# Side-chain swaps in a minibinder against an Alcaligenaceae dehydrogenase

The target was a dehydrogenase from Alcaligenaceae.

Target sequence: METQETFTAGKRFDPATYTAARRNEIDAPALLSVLESSRKLACGVASILTLVKNHGISEDGTTAGTMIDHVQIDELLGFCIESMTLLNSRIESLADLMSIRHGAD

Starting binder sequence: SNPELRALSNKLLAYFLNFFLGEDVDASYVASLSDEELEEIAERIEREAGRPRGARVFRLIARFARA

This is the structural model for those sequences.
Amino acid sequence: METQETFTAGKRFDPATYTAARRNEIDAPALLSVLESSRKLACGVASILTLVKNHGISEDGTTAGTMIDHVQIDELLGFCIESMTLLNSRIESLADLMSIRHGAD
Amino acid sequence: SNPELRALSNKLLAYFLNFFLGEDVDASYVASLSDEELEEIAERIEREAGRPRGARVFRLIARFARA
């Protein structure tokens, strides 16, 4: 399956999970926990990207404002990548848990 | 100095404290902290949260907040 590599438009949660959701049988606290983590991370990543966009090296090199150098940008972007990778792992784990709990497959 | 960078940096420092250490602080609180207190927080992120890159980024942003 090439889902992660190809960014498929398909759903990650399986049909049994969606059936359970329609029946009000899914673990709502677990969903909310992941949603809260997602909210916090989205805020943090957006803020870091804003910092890089507004204070990184401009397209003409050294224009106005305090510049953030290449090494510093790499650290900031690395943090964003690491954090999004960890969030995706949490979502994958939640999907696996729900497949086990609600699925016959 | 760059007041927009400083303001954004203080918001990010508060975000890191809240996200990694479970606090509930704002940018004003972190703006009032000493350099020693900020370093202590970075050490807690590395040790307690187990996130050394997070600690390095916190230290970097602390420099921006003081620049």

All structures and binding outcomes here were predicted by computation, and none was measured in an experiment.

## Round 1: F16N

The starting design served as the first parent. F16N put a small polar amide in place of Phe16, which lay in the binder's first helix against target Ile48 and Phe79.

The swap was computed to be unfavorable and was dropped. No reliable bound arrangement emerged, so there were no new contacts to examine. Asparagine was probably too short and too polar to cover this hydrophobic patch.

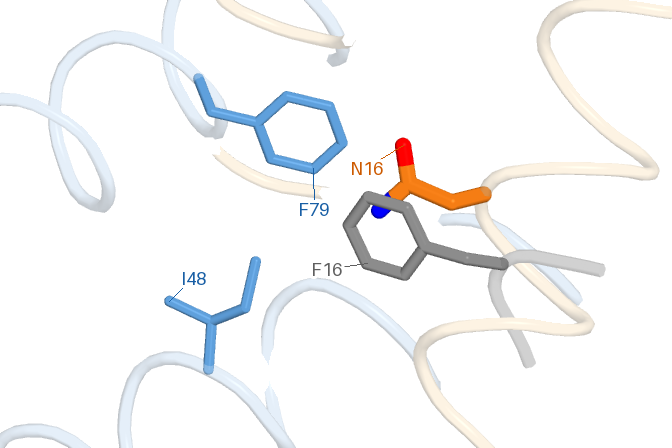
F16N beside target Ile48 and Phe79, with the old side chain in gray, the new one in orange and target residues in blue. These views use one predicted model apiece and draw its polar contacts as dashes; a bond that most other predictions lack is treated as absent in the text.

## Round 2: L12W

Binder Leu12, a turn earlier in the same helix, rested on target Ser47 and Ile48. L12W replaced it with a much larger aromatic side chain.

This was also computed to be unfavorable, and the parent stayed. The variant could not be placed on the target with confidence. A plausible reading was that the indole needed more room than the facing helices allowed.

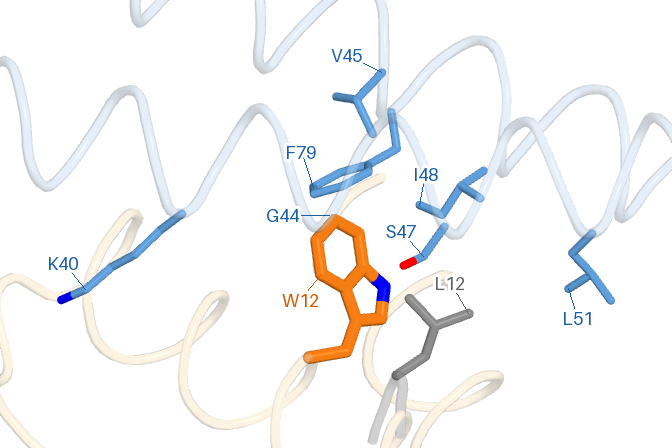
L12W among target residues including Gly44, Ser47, Ile48 and Leu51.

## Round 3: F64L

F64L exchanged a ring for a smaller aliphatic group in the binder's fourth helix, where Phe64 touched target Leu51, Ile68 and Gln72.

The computed effect was neutral, so phenylalanine was retained. Leu64 still reached target Leu51 and Ile68 but not Gln72, and binder Leu5 lost its contact with Leu51. A medium-sized hydrophobic residue seemed sufficient here.

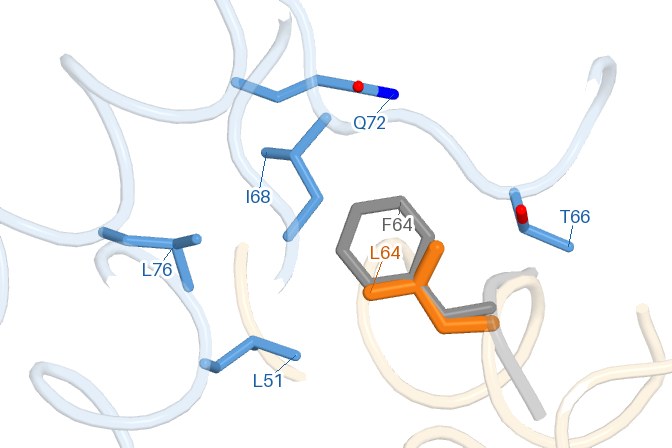
F64L with target Leu51, Ile68, Gln72 and Leu76.

## Round 4: L60H

Leu60, also in the binder's fourth helix, sat against target Gln72 and Leu76. L60H introduced a polar imidazole ring there.

The change was computed to be unfavorable and was set aside. The modelled complex was too uncertain to read for contacts. Histidine may have been costly to bury against target Leu76, whose side chain offers no hydrogen-bond partner for the ring nitrogens.

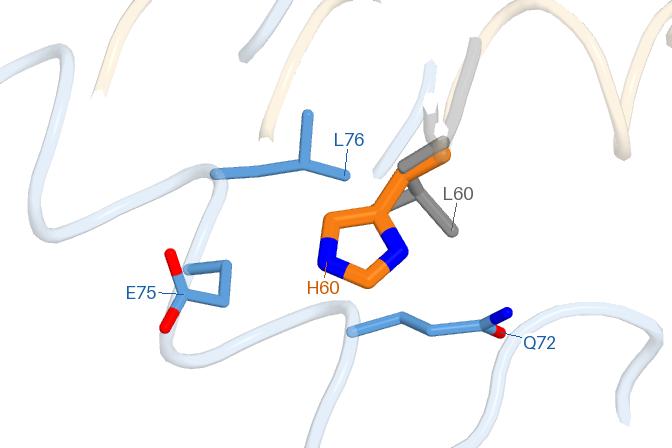
L60H next to target Gln72, Glu75 and Leu76.

## Round 5: A65L

A65L enlarged Ala65, a residue near the end of the binder's fourth helix that had no consistent contact with the target.

Leucine was computed to be unfavorable, and alanine stayed. With no dependable model of the complex, contacts could not explain the result. One possibility was that the extra bulk disturbed the binder's own packing.

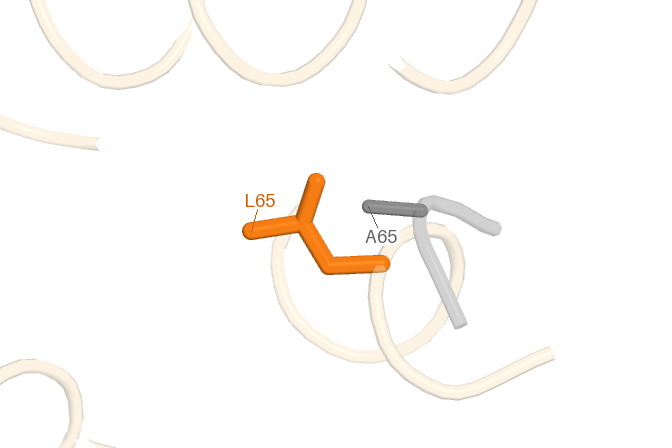
A65L, with no target residue near enough to be drawn.

## Round 6: L12I

L12I kept the size of binder Leu12, which touched target Ser47 and Ile48, but moved its branch point next to the backbone.

The swap was computed to be favorable, and this variant became the parent. Ile12 kept those neighbors and added target Leu51. Elsewhere, binder Glu4 gained a hydrogen bond to target Asn54, and binder Asn18 and Phe19 met target Lys40 and Ser37, respectively, while binder Phe16 left Ile48. The new shape may have let the first helix settle better along the target, without tryptophan's bulk.

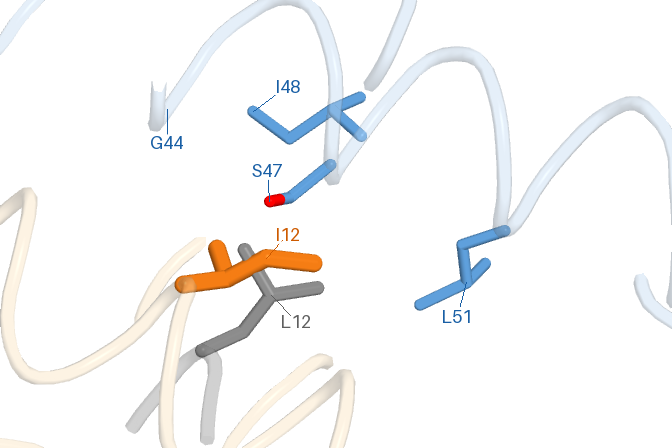
L12I facing target Gly44, Ser47, Ile48 and Leu51.

## Round 7: E4Q

Glu4, early in the binder's first helix, now formed a hydrogen bond with target Asn54. E4Q removed its charge while preserving its length.

The result was computed to be neutral, and the parent was kept. Gln4 made no lasting contact with the target. The hydrogen bond therefore appeared to be worth little, as is common where water can compete for polar groups.

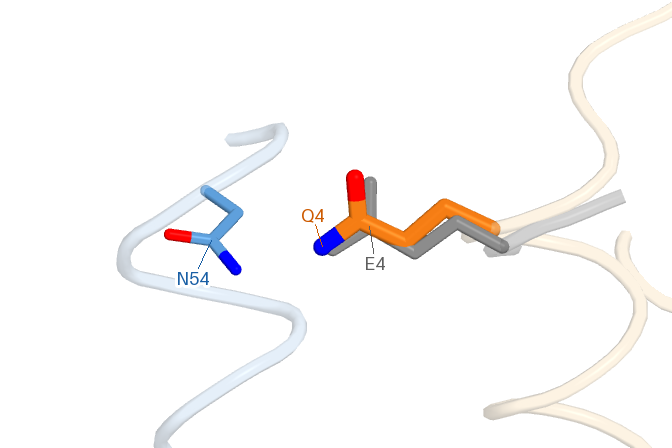
E4Q near target Asn54.

## Round 8: G54P

G54P placed proline near the start of the binder's fourth helix, where Gly54 only grazed target Phe79.

This swap was computed to be strongly favorable and was carried forward with Ile12. Pro54 lay against the ring of target Phe79, although binder Asn18 lost its packing with target Lys40 and binder Phe19 parted from target Leu86 and Arg90. Proline probably helped by supplying a nonpolar surface that glycine lacks. It may also have stiffened the backbone in the first turn of the helix, where proline is usually well tolerated.

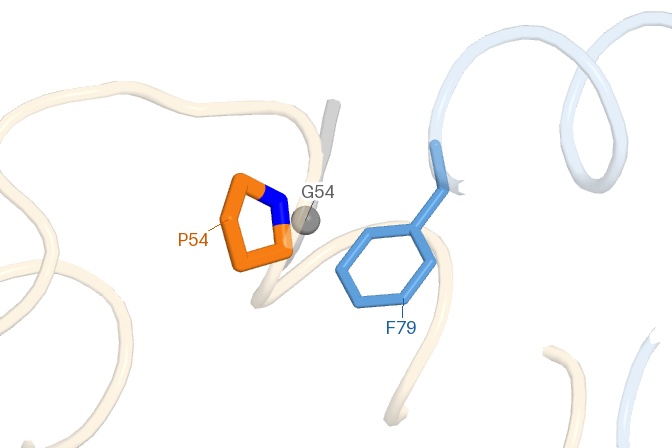
G54P beside target Phe79.

## Round 9: R53K

Neighboring binder Arg53 formed salt bridges with target Glu75 and Glu82 and lay across Gly78, Phe79 and Glu82. R53K kept the positive charge on a shorter side chain.

Lysine was computed to be unfavorable and was not adopted. It retained the Glu82 bridge and the Phe79 contact but lost Glu75 and Gly78. Added packing by binder Phe19 and Arg56 did not compensate. Arginine's broad guanidinium group seemed able to span the target's glutamates in a way that a single amine could not.

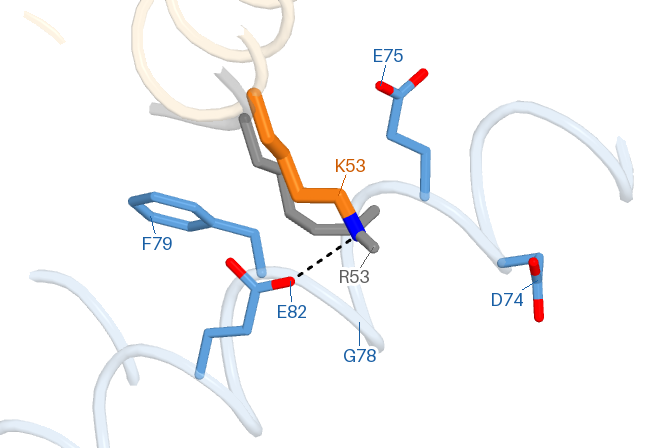
R53K with target Glu75, Gly78, Phe79 and Glu82.

## Round 10: I12T

I12T gave binder position 12 a smaller side chain bearing a hydroxyl. In the parent, Ile12 touched target Ser47, Ile48 and Leu51.

The swap was computed to be neutral, leaving isoleucine in place. Thr12 lost Leu51 but stayed against Ser47 and Ile48 and hydrogen-bonded to Ser47. Binder Phe16 and Ile61 gained target Ile48, and binder Tyr15 reached Ser47, while binder Leu5 and Phe64 lost Leu51. These changes may have balanced out. Threonine branches next to the backbone as isoleucine does, suggesting that compact shape mattered more than being wholly nonpolar.

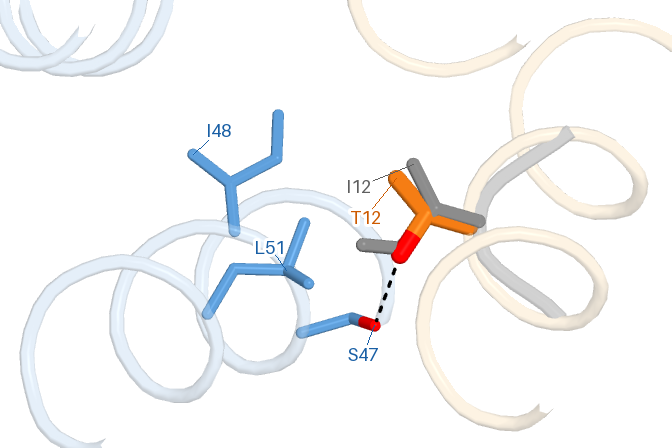
I12T opposite target Ser47, Ile48 and Leu51.

## Round 11: F64W

Binder Phe64 still lay among target Leu51, Ile68 and Gln72. F64W widened its ring to an indole.

The larger ring was computed to be unfavorable, and the parent stood. Trp64 kept those contacts and reached target Leu76, while binder Leu60 lost Leu76 and binder Asn18 regained target Lys40. Since leucine had been tolerated at position 64, tryptophan likely overfilled the site, gaining contact at its neighbor's expense.

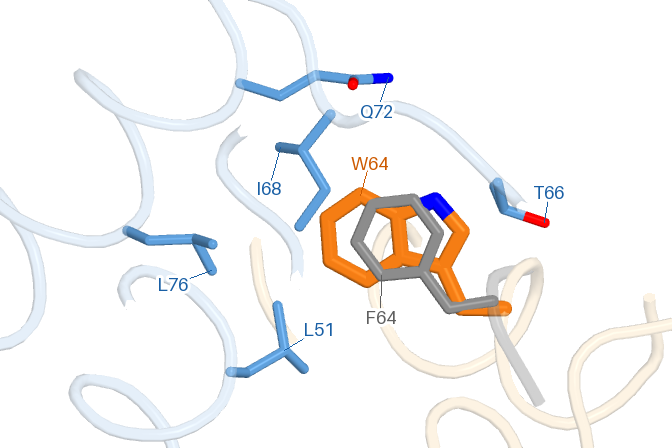
F64W amid target Leu51, Thr66, Ile68, Gln72 and Leu76.

## Round 12: F20V

F20V shortened Phe20, which extended from the binder's first helix to target Phe79.

Valine was computed to be unfavorable and was discarded. It had no persistent contact with the target. Hydrophobic character alone was apparently insufficient without the reach to meet Phe79, and valine's weaker preference for helices may have added to the cost.

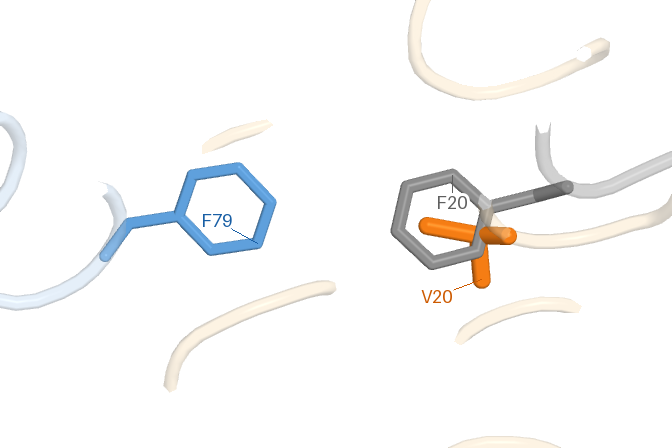
F20V shown with target Phe79.

## Round 13: R53Y

R53Y substituted an uncharged aromatic residue for binder Arg53, which bridged target Glu75 and Glu82 and covered Gly78 and Phe79.

The outcome was computed to be unfavorable, so arginine remained. Tyr53 lay on target Gly78, Phe79 and Glu82 and hydrogen-bonded to the backbone of Glu75 and Phe79, but the salt bridges were gone. Together with the lysine result, this suggested that the position depended on pairing with both acidic side chains.

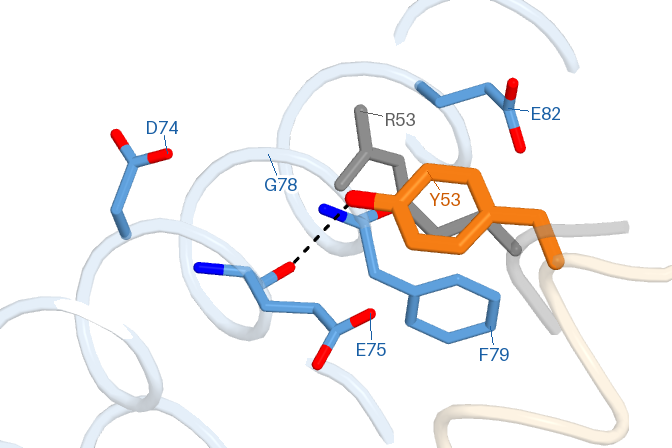
R53Y alongside target Glu75, Gly78, Phe79 and Glu82.

## Round 14: R56H

Arg56, a turn further along the binder's fourth helix, made its own salt bridge to target Glu75. R56H introduced a shorter, mostly uncharged residue.

Histidine was computed to be unfavorable and was not kept. It touched Glu75 without forming a salt bridge, and binder Arg53 gained a hydrogen bond to that glutamate's backbone. The lost charge pairing was the likeliest cause.

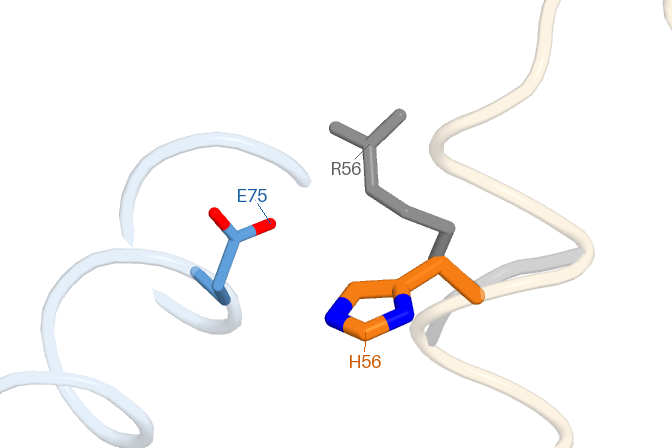
R56H next to target Glu75.

## Round 15: L5N

Near the start of the binder's first helix, Leu5 nestled against target Leu51, His55 and Thr66. L5N offered a polar group of similar size.

This was computed to be unfavorable, and leucine was retained. Asn5 kept Leu51 and hydrogen-bonded to target Asn54, but lost His55 and Thr66. Binder Phe19 also traded target Ser37 for Leu86 and Arg90. The new hydrogen bond probably could not repay the loss of nonpolar packing.

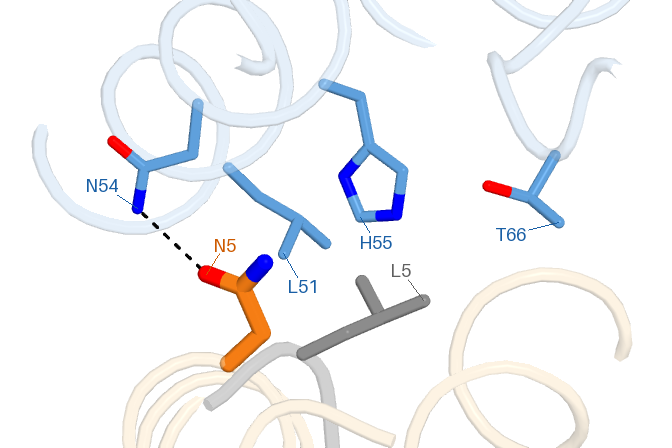
L5N with target Leu51, Asn54, His55 and Thr66.

## Round 16: R51Y

R51Y changed Arg51, which sat in the loop before the binder's fourth helix and formed a salt bridge with target Glu82.

The swap was computed to make no clear difference, and the parent stayed. Tyr51 leaned on Glu82 and hydrogen-bonded to it, while binder Phe19 again shifted from target Ser37 to Leu86 and Arg90. Charge seemed dispensable here, perhaps because binder Arg53 already paired with the same glutamate.

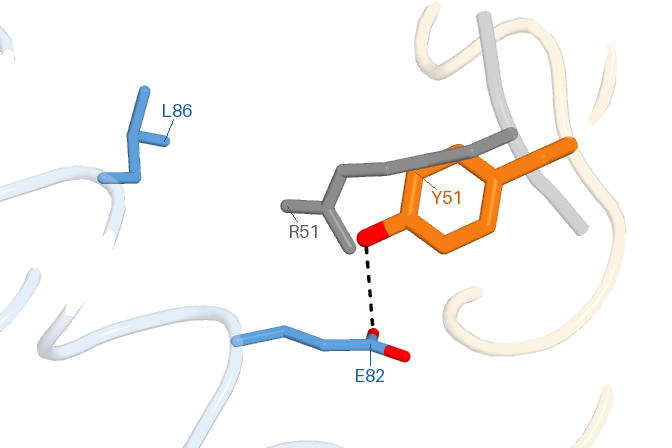
R51Y near target Glu82 and Leu86.

## Round 17: Y15F

Tyr15, in the binder's first helix, touched target Cys43 and Gly44. Y15F removed only its hydroxyl.

The swap was computed to be favorable and joined Ile12 and Pro54 in the parent. Phe15 kept Gly44, left Cys43 and reached target Lys40, Leu41 and Phe79. Binder Arg51 also gained a hydrogen bond to target Ser83. With no hydroxyl needing water or a polar partner, the ring could presumably settle into a more hydrophobic spot.

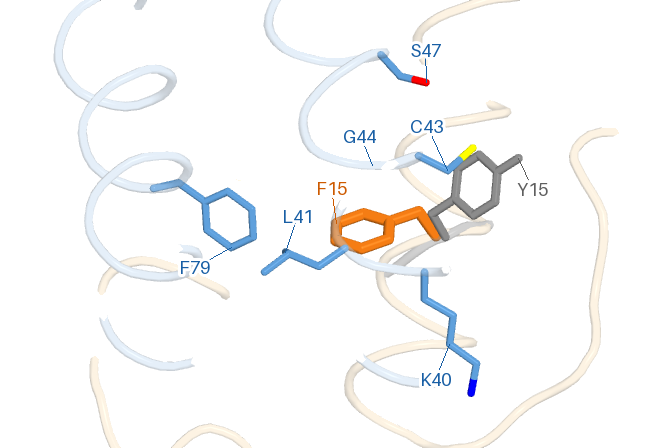
Y15F among target Lys40, Leu41, Cys43, Gly44 and Phe79.

## Round 18: F20Y

F20Y added a hydroxyl to binder Phe20, whose ring met target Phe79.

Tyrosine was computed to be neutral and was not carried forward. Tyr20 preserved the Phe79 contact, while binder Arg51 lost its hydrogen bond to target Ser83. Set beside the valine result, this suggested that either ring supplied the necessary reach.

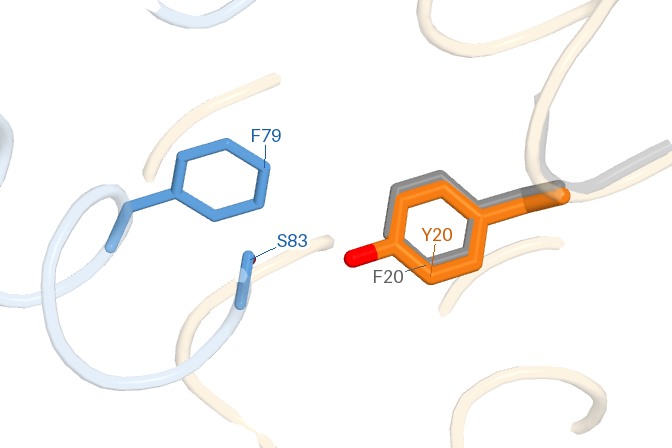
F20Y beside target Phe79 and Ser83.

## The resulting design

The best design in the series carried L12I, G54P and Y15F. It was computed to be far more favorable than the start, and its interface was predicted with confidence.

Final binder sequence: SNPELRALSNKILAFFLNFFLGEDVDASYVASLSDEELEEIAERIEREAGRPRPARVFRLIARFARA

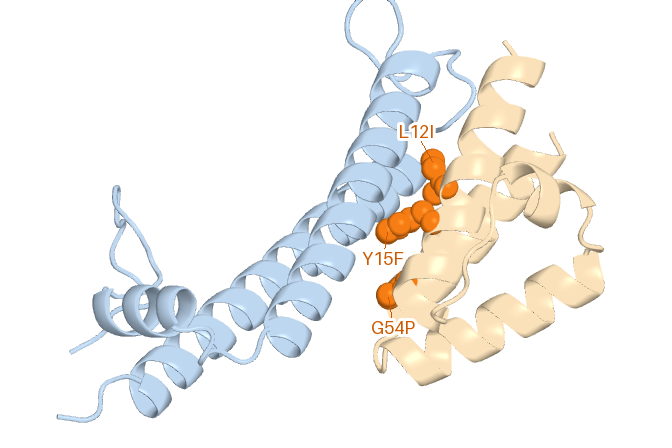
The whole final complex, with the target in pale blue, the binder in pale orange and side chains that differ from the start as orange spheres.

## What this target wants from a binder

The predictions favored close nonpolar packing around target Phe79, supplied by binder Phe15, Phe16, Phe20, Pro54 and Val57. Proline in place of glycine at position 54 gave the largest computed gain. Position 15 did better with phenylalanine than tyrosine, whereas position 20 accepted either.

Along target Ser47, Ile48, Leu51 and Leu76, the models favored side chains of moderate size: leucine at binder positions 5 and 60, isoleucine or threonine at 12, and phenylalanine or leucine at 64. Target Glu75 and Glu82 were best matched by arginines at binder positions 53 and 56, while charge mattered little at positions 4 and 51.

The predictions argued against tryptophan at binder positions 12 and 64, leucine at 65, a short side chain at 20, and polar replacements at 5, 16 and 60. They also disfavored giving up a salt bridge to target Glu75, even when new contacts formed in exchange.